The target was an OmpR/PhoB-type domain-containing protein from Hyphomicrobiales, and the sequence used may represent only one domain of it. The site comprised helical surface, an adjoining loop and a nearby strand, and the binder was a 113-residue nanobody (VHH), numbered sequentially along its chain, as was the target. All structures and outcomes were computed, and none was confirmed by experiment.

Target sequence: MPYLFEDFALDGDRRELRRGNELVPIEPQVFDLLQYLIGNRERVVSKDDLVDAVWQGRIVSDATLASRVNAARSALRDNGEQQRLVRTFPRRGFRFVGTVREEAGAEAIAPIEQAKPGLGIPARPSIAVLPFVNLSGDAD

Starting nanobody: QVQLQESGGGLVQAGGSLRLSCAASGNIFSRYAMGWYRQAPGKEREFVAAINIFGTPGYADSVKGRFTISRDNAKNTVYLQMNSLKPEDTAVYYCASGGGRYWGQGTQVTVSS

Computed backbone of the complex, before any changes:
């Protein structure tokens, strides 16, 4: 089930990152890093946790980790100054801070339809009221 | 509480094959990369292979092309298929998780000439 955020789709099963309909080139290790951050987006992910989950438990220099985080930002048209989607928390780690939808069902977030039926039918739980980031395609 | 259990070690002739298994508790298996290290007598423990939580493998140069690591998420088990074994592969093989946060007890692999 893909993660959807802005106009991106990250599909863990296909191991593909798409922007709209186009495949975004991404190294496998950077893909795994991004997938981990998005999957753990509700918390700051420490450097140790990220290395332990993604780098097969091998020792990785801070410079190597920073290079891979910056590559993840570049794939998302983010950067180290804005940190729009991948944020660094100094001395703590990294967090994905974009608004994410998971496709749990085709109609989890449906357009406004006809008026509701009367009371007595349990309302579907709202999975999330996710504000789409109103992007025109420019980082400003 | 046992967290990593290895099996499959033994004695094998050079050129032969063995498959090592490591069963892990589910919270370790799903949270951390799993891997294999080995230690020959008189040598330091060295990395052999690992596979991360998404299934991406990594290998030491000395075993690339001969060893294959894989994972079975239904059984919380990682495997190390060792082919074309050499006497230099003789060692105690340890299953490890989280860069060495958890270690198995080790299983002996002996490759006779």
């Amino acid at each position: 089930m893909p993660y959807l955020f802005e106009d991106f789709a990250l599909d863990g099963d296909r191991r593909e990152l798409r922007r709209g309909n186009e495949l975004v080139p991404i190294e496998p290790q950077v893909f795994d890093l991004l997938q981990y951050l998005i999957g753990n987006r509700e918390r700051v992910v420490s450097k140790d946790d990220l290395v332990d989950a993604v780098w097969q438990g091998r020792i990785v220099s801070d410079a190597t980790l920073a290079s891979r985080v910056n590559a993840a930002r570049s794939a998302l048209r983010d950067n180290g100054e804005q940190q729009r989607l991948v944020r660094t928390f100094p001395r703590r780690g990294f967090r994905f801070v974009g608004t994410v939808r998971e496709e749990a069902g085709a109609e989890a977030i449906a357009p406004i339809e006809q008026a509701k039926p009367g009371l007595g039918i349990p309302a579907r739980p709202s999975i999330a009221v996710l504000p789409f980031v109103n992007l025109s395609g420019d980082a400003d | 509480q046992v967290q990593l259990q290895e099996s499959g070690g033994g004695l094998v002739q050079a050129g032969g094959s063995l498959r090592l298994s490591c069963a892990a508790s589910g919270n370790i298996f799903s949270r951390y990369a799993m891997g294999w290290y080995r230690q020959a007598p008189g040598k330091e423990r060295e990395f052999v292979a690992a596979i991360n939580i998404f299934g991406t493998p990594g290998y030491a140069d000395s075993v690339k092309g001969r060893f294959t690591i894989s994972r079975d998420n239904a059984k919380n088990t990682v495997y190390l298929q060792m082919n074309s074994l050499k006497p230099e592969d003789t060692a105690v093989y340890y299953c490890a998780s989280g860069g060495g946060r958890y270690w198995g007890q080790g299983t002996q692999v002996t490759v006779s000439s």

Each mutant was made from, and compared with, the best design up to that point, termed the parent sequence. Replacements always refer to the nanobody.

## Mutant 1: F54V

Phe54 in CDR2 lay against target Asp32, Gln35 and Tyr36. For predicted binding, F54V was very harmful, and no reliable pose emerged. Valine was probably too small to cover the helical surface spanned by the ring.

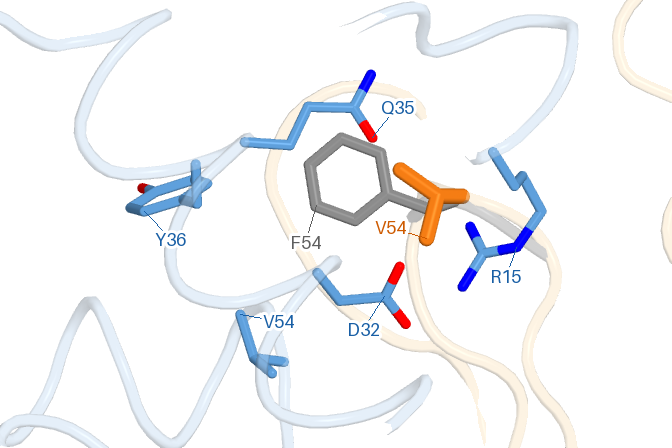
F54V beside target Asp32, Gln35 and Tyr36, with the old side chain gray, the new one orange and target residues blue. Dashes in these pictures mark polar contacts in a single prediction; only those that persist from model to model count as bonds in the text.

## Mutant 2: P57T/G99S

Pro57 in CDR2 had no consistent target contact, and Gly99 in CDR3 grazed target Asp52 and Gly57. If P57T/G99S were made, binding would probably be about the same. The pose shifted, Thr57 brushed target Gln56, and Ser99 hydrogen-bonded to Asp52 and rested against Gly57. These added contacts brought no net advantage, and the parent sequence was retained.

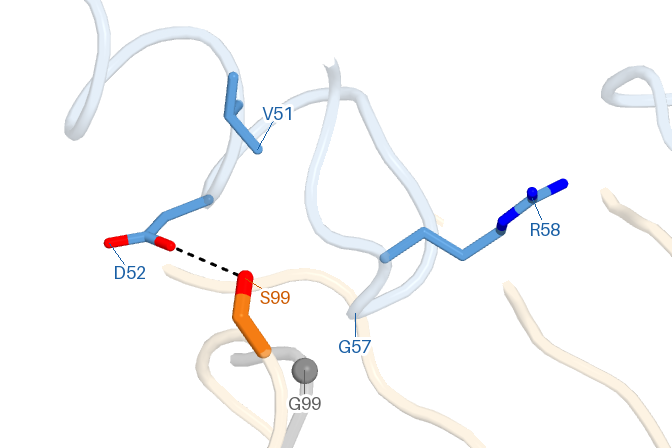
G99S with target Asp52, Gly57 and Arg58.

## Mutant 3: A33R

Ala33 in CDR1 shared a main-chain hydrogen bond with target Asp52 and touched Gln56. When A33R was introduced, predicted binding declined, and the nanobody could not be placed with confidence. A long, charged side chain may not have fitted where the two backbones approached so closely.

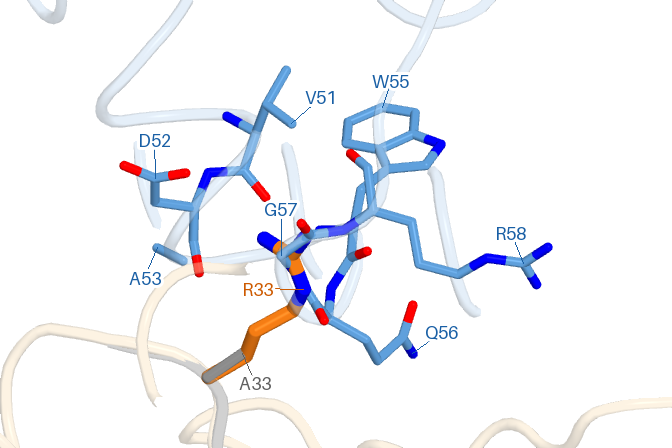
A33R near target Asp52, Trp55 and Gln56.

## Mutant 4: N52T/F54I

Asn52 in CDR2 hydrogen-bonded to target Asp32 and the Val54 backbone while contacting Val54 and Gln56; Phe54 covered the neighbouring helix. The model suggested that N52T/F54I left affinity far lower than before, with no dependable pose. Both an amide and an aromatic ring were removed, and their contributions could not be separated here.

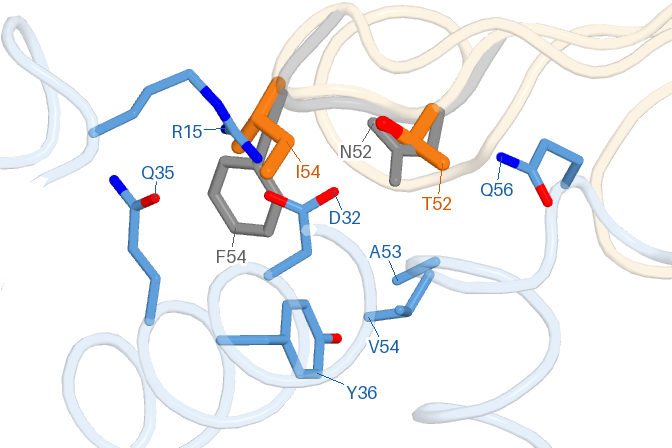
N52T/F54I among target Asp32, Gln35, Tyr36, Val54 and Gln56.

## Mutant 5: N52V

Here only Asn52, which bridged target Asp32 and Val54, was replaced. N52V was strongly detrimental to predicted binding and left the pose uncertain. Valine is similar in size to asparagine but has no side-chain hydrogen-bonding groups, which pointed to the importance of the amide.

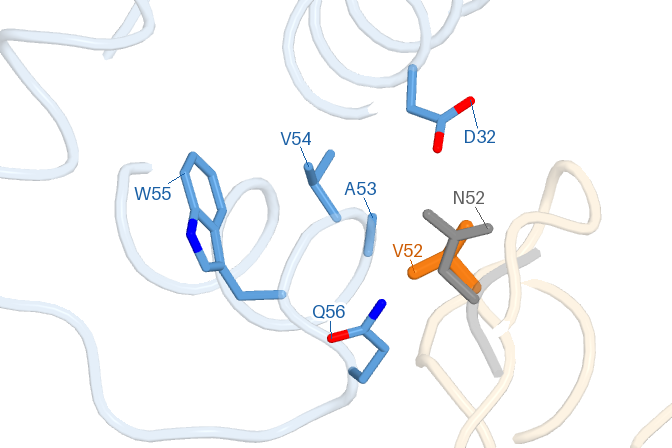
N52V with target Asp32, Val54 and Gln56.

## Mutant 6: R31H/F54L

Arg31 in CDR1 formed a salt bridge with target Asp49, and Phe54 contacted Asp32, Gln35 and Tyr36. With R31H/F54L, binding would probably be severely compromised; no convincing complex was obtained. Loss of the salt bridge may have contributed, but the result also agreed with mutants 1 and 4, in which an aliphatic residue replaced the ring.

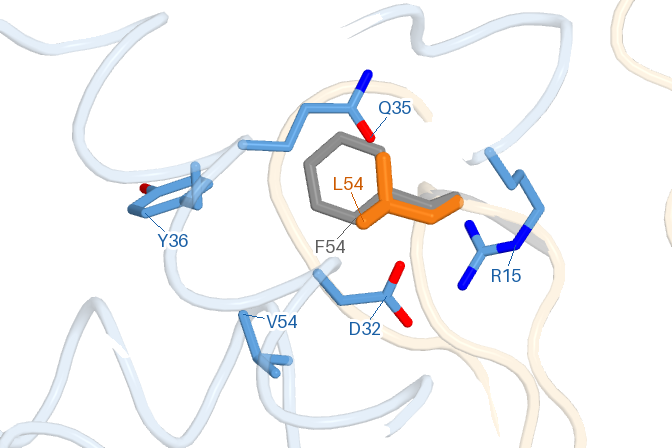
F54L facing target Asp32, Gln35 and Tyr36.

## Mutant 7: N52W

Asn52 sat between target Asp32, Val54 and Gln56. On introduction of N52W, predicted binding fell sharply and the pose became unreliable. The bulky indole probably could neither fit this space nor reproduce the two hydrogen bonds of the amide.

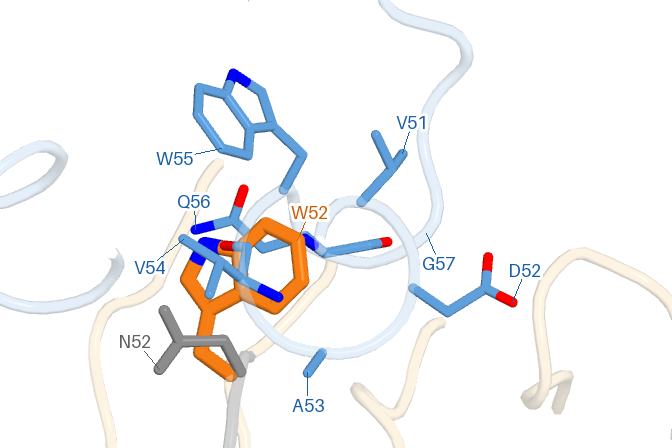
N52W near target Val54, Trp55 and Gln56.

## Mutant 8: T56N

Thr56 in CDR2 hydrogen-bonded to target Asp32 and, through its backbone, to Gln56. The model suggested that T56N lowered affinity, and it found no well-defined pose. Although also polar, asparagine reaches farther than threonine and may have presented its donor to Asp32 at an unsuitable distance.

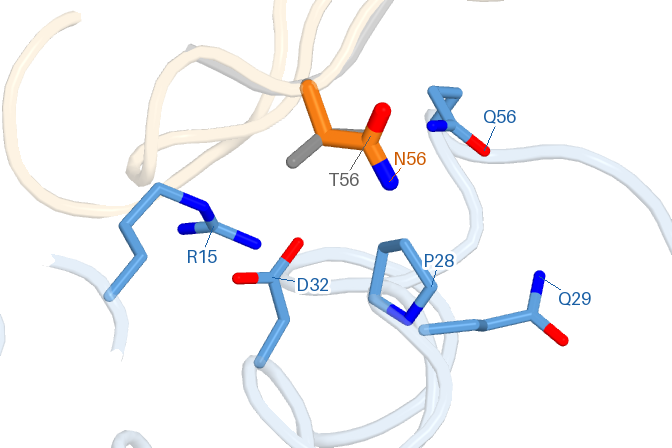
T56N with target Arg15, Asp32 and Gln56.

## Mutant 9: G99N

Gly99 made only glancing contact with target Asp52 and Gly57. For predicted binding, G99N was beneficial, and this mutant became the parent sequence. Asn99 touched the same residues just as lightly, and framework Phe47 lost its contact with target Arg58, so the contacts did not explain the gain.

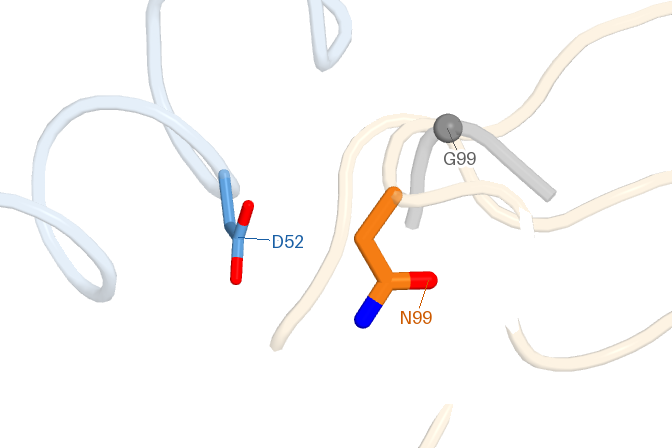
G99N next to target Asp52.

## Mutant 10: Y32N/G58R

Tyr32 in CDR1 rested against target Asp52, whereas Gly58 in CDR2 had no persistent contact. If Y32N/G58R were made, binding would probably be greatly improved, and both replacements were carried forward with G99N.

Asn32 only skimmed Asp52, but Asn99 now lay against that aspartate and hydrogen-bonded to it. The nanobody's Arg58 hydrogen-bonded to the backbone of target Gln56 and lay along both Gln56 and the target's own Arg58, despite their like charges. The long arginine may have secured the loop while the smaller residue 32 made room for Asn99, although neither replacement was tested alone.

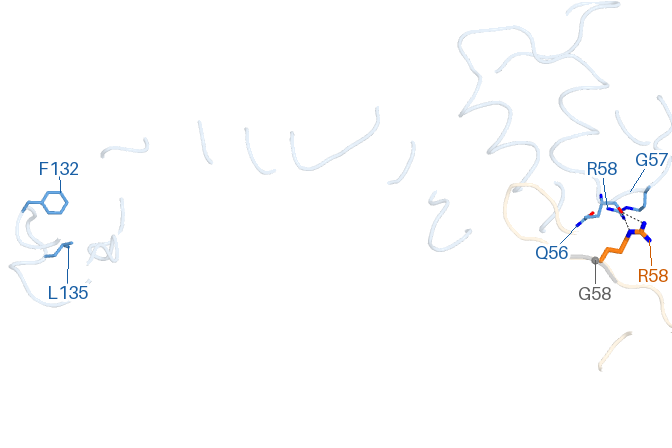
G58R with target Gln56, Gly57 and Arg58.

## Mutant 11: N32H/R58Q

Asn32 lightly touched target Asp52, and the nanobody's Arg58 engaged the loop at Gln56 and Arg58. When N32H/R58Q was introduced, predicted binding declined steeply. In a shifted pose, His32 contacted and hydrogen-bonded to Asp52, and Gln58 formed a hydrogen bond with Gln56 but lacked the arginine's packing. That lost packing, the larger residue 32, or both may have outweighed the new bond and the relief of charge repulsion.

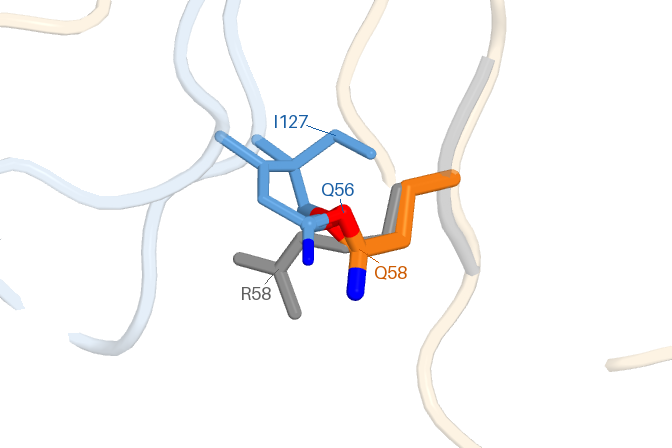
R58Q near target Gln56 and Ile127.

## Mutant 12: Y59K/N99P

Tyr59 in CDR2 had no regular target contact, and Asn99 was hydrogen-bonded to target Asp52. The model suggested that Y59K/N99P left affinity about where it was, and the pair was not adopted. Lys59 likewise made no lasting contact, and Pro99 touched Asp52 without the hydrogen bond. Arg101 in CDR3 gained salt bridges to target Asp48 and Asp52 and packing against the latter, possibly in compensation.

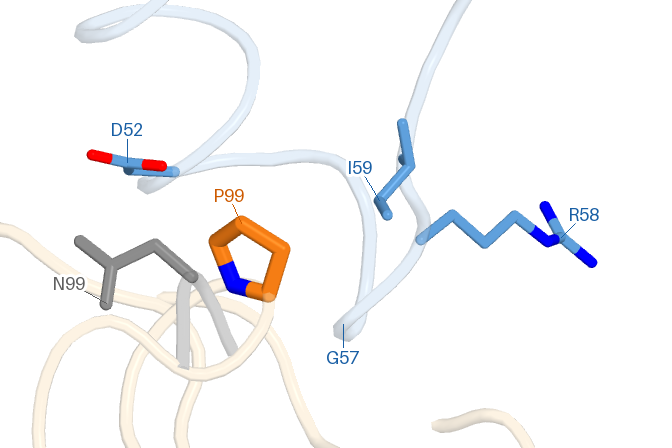
N99P in the Y59K/N99P mutant, with target Asp52, Gly57, Arg58 and Ile59.

## Mutant 13: M34L/N99P

Met34 in CDR1 did not steadily touch the target, whereas Asn99 engaged target Asp52. For predicted binding, M34L/N99P was essentially inconsequential, and the parent sequence was kept. Leu34 also lacked contacts, Pro99 met target Ile59, and Arg101 gained a salt bridge to Asp52. These interactions may have offset the missing hydrogen bond.

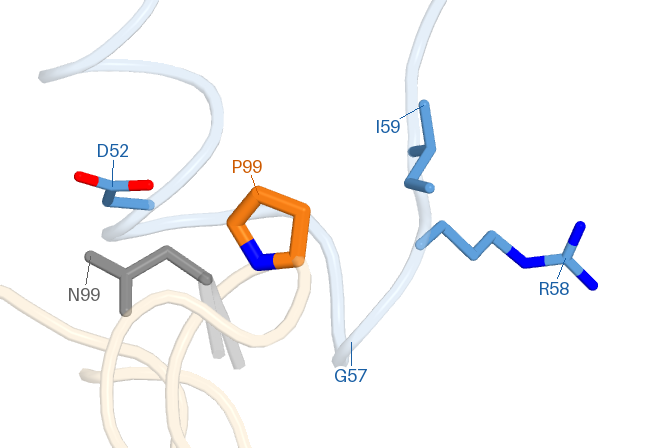
N99P in the M34L/N99P mutant, with target Asp52, Gly57, Arg58 and Ile59.

## Mutant 14: N32G/N52A

Asn32 grazed target Asp52, while the nanobody's Asn52 held its hydrogen bonds to target Asp32 and Val54. With N32G/N52A, binding would probably be much weaker, and no trustworthy pose was found. Loss of the amide at position 52 was the likelier cause, given mutants 5 and 7, though the glycine may also have loosened CDR1.

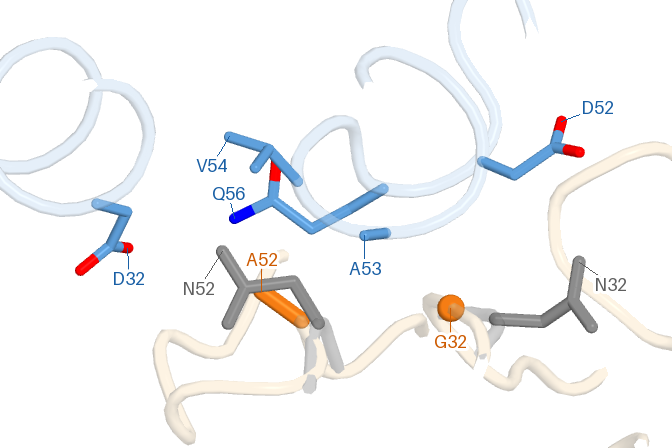
N32G/N52A with target Asp32, Asp52, Val54 and Gln56.

## Mutant 15: N99P

Asn99 provided both packing and a hydrogen bond at target Asp52. When N99P was introduced alone, predicted binding declined. Pro99 only brushed Asp52 and Gly57, although Arg101 again formed a salt bridge with Asp52. Proline cannot donate a hydrogen bond, and here it also lacked the firmer packing seen in mutants 12 and 13, which may explain the difference.

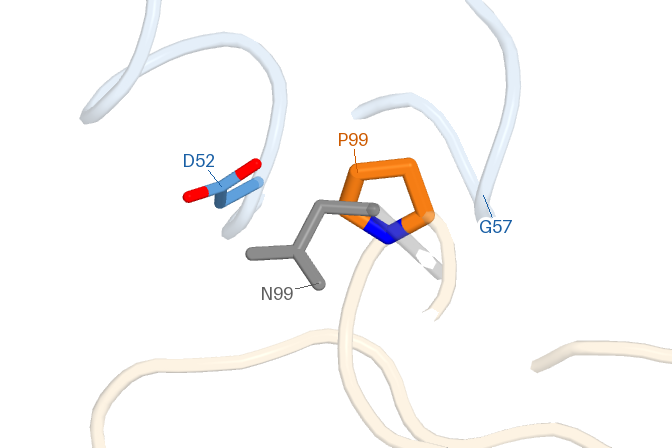
N99P beside target Asp52 and Gly57.

## Mutant 16: M34L

Met34 had no sustained contact with the target. The model suggested that M34L alone left affinity lower than before. Leu34 made no steady contact either, and Arg101 gained the salt bridge to target Asp52. The contacts explained neither this decline nor why M34L and N99P, each unfavorable alone, were roughly neutral together.

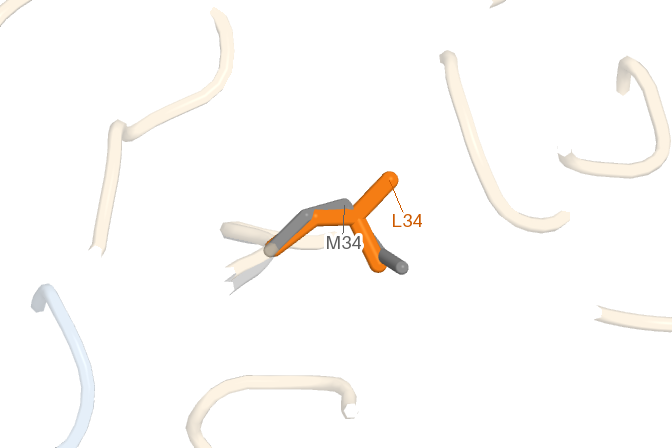
M34L, with no target residue close enough to be drawn.

## Final design and requirements of the site

The best design was mutant 10, carrying Y32N/G58R/G99N. It had a confidently modelled interface and was predicted to bind far better than the starting nanobody.

Final sequence: QVQLQESGGGLVQAGGSLRLSCAASGNIFSRNAMGWYRQAPGKEREFVAAINIFGTPRYADSVKGRFTISRDNAKNTVYLQMNSLKPEDTAVYYCASGNGRYWGQGTQVTVSS

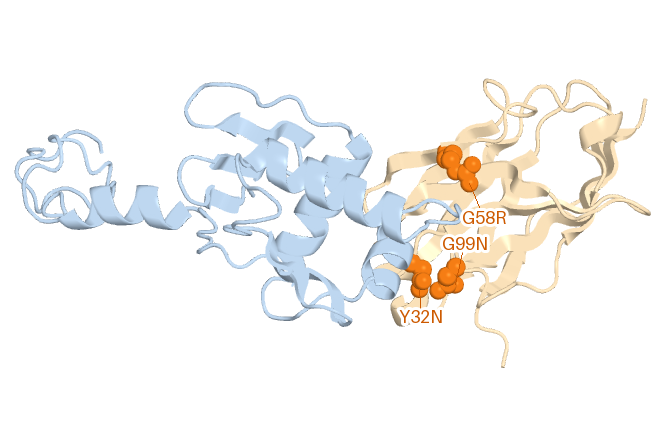
The final complex, with the target pale blue, the nanobody pale orange and side chains that differ from the start shown as orange spheres.

The predictions favored an interface centred on CDR2. They called for the amide of Asn52 between target Asp32 and the Val54 backbone, the aromatic Phe54 over target Asp32, Gln35 and Tyr36, and the short hydroxyl side chain of Thr56, which in the final model hydrogen-bonded to target Arg15 as well as Asp32. Ala50, against target Gln56, and Ile53, against Tyr36 and Ala53, completed this patch but were not varied.

Around this core, the predictions favored a small residue at position 33, whose backbone met target Asp52, and asparagine at 99 to hydrogen-bond to the same aspartate. Arginine at 58, lying along the target loop, was favored in combination with asparagine at 32. They argued against replacing Asn52, aliphatic residues at 54, arginine at 33, asparagine at 56, the N32H/R58Q pair, and either M34L or N99P alone. Extra hydrogen bonds or salt bridges to target Asp52 did not by themselves ensure better predicted binding.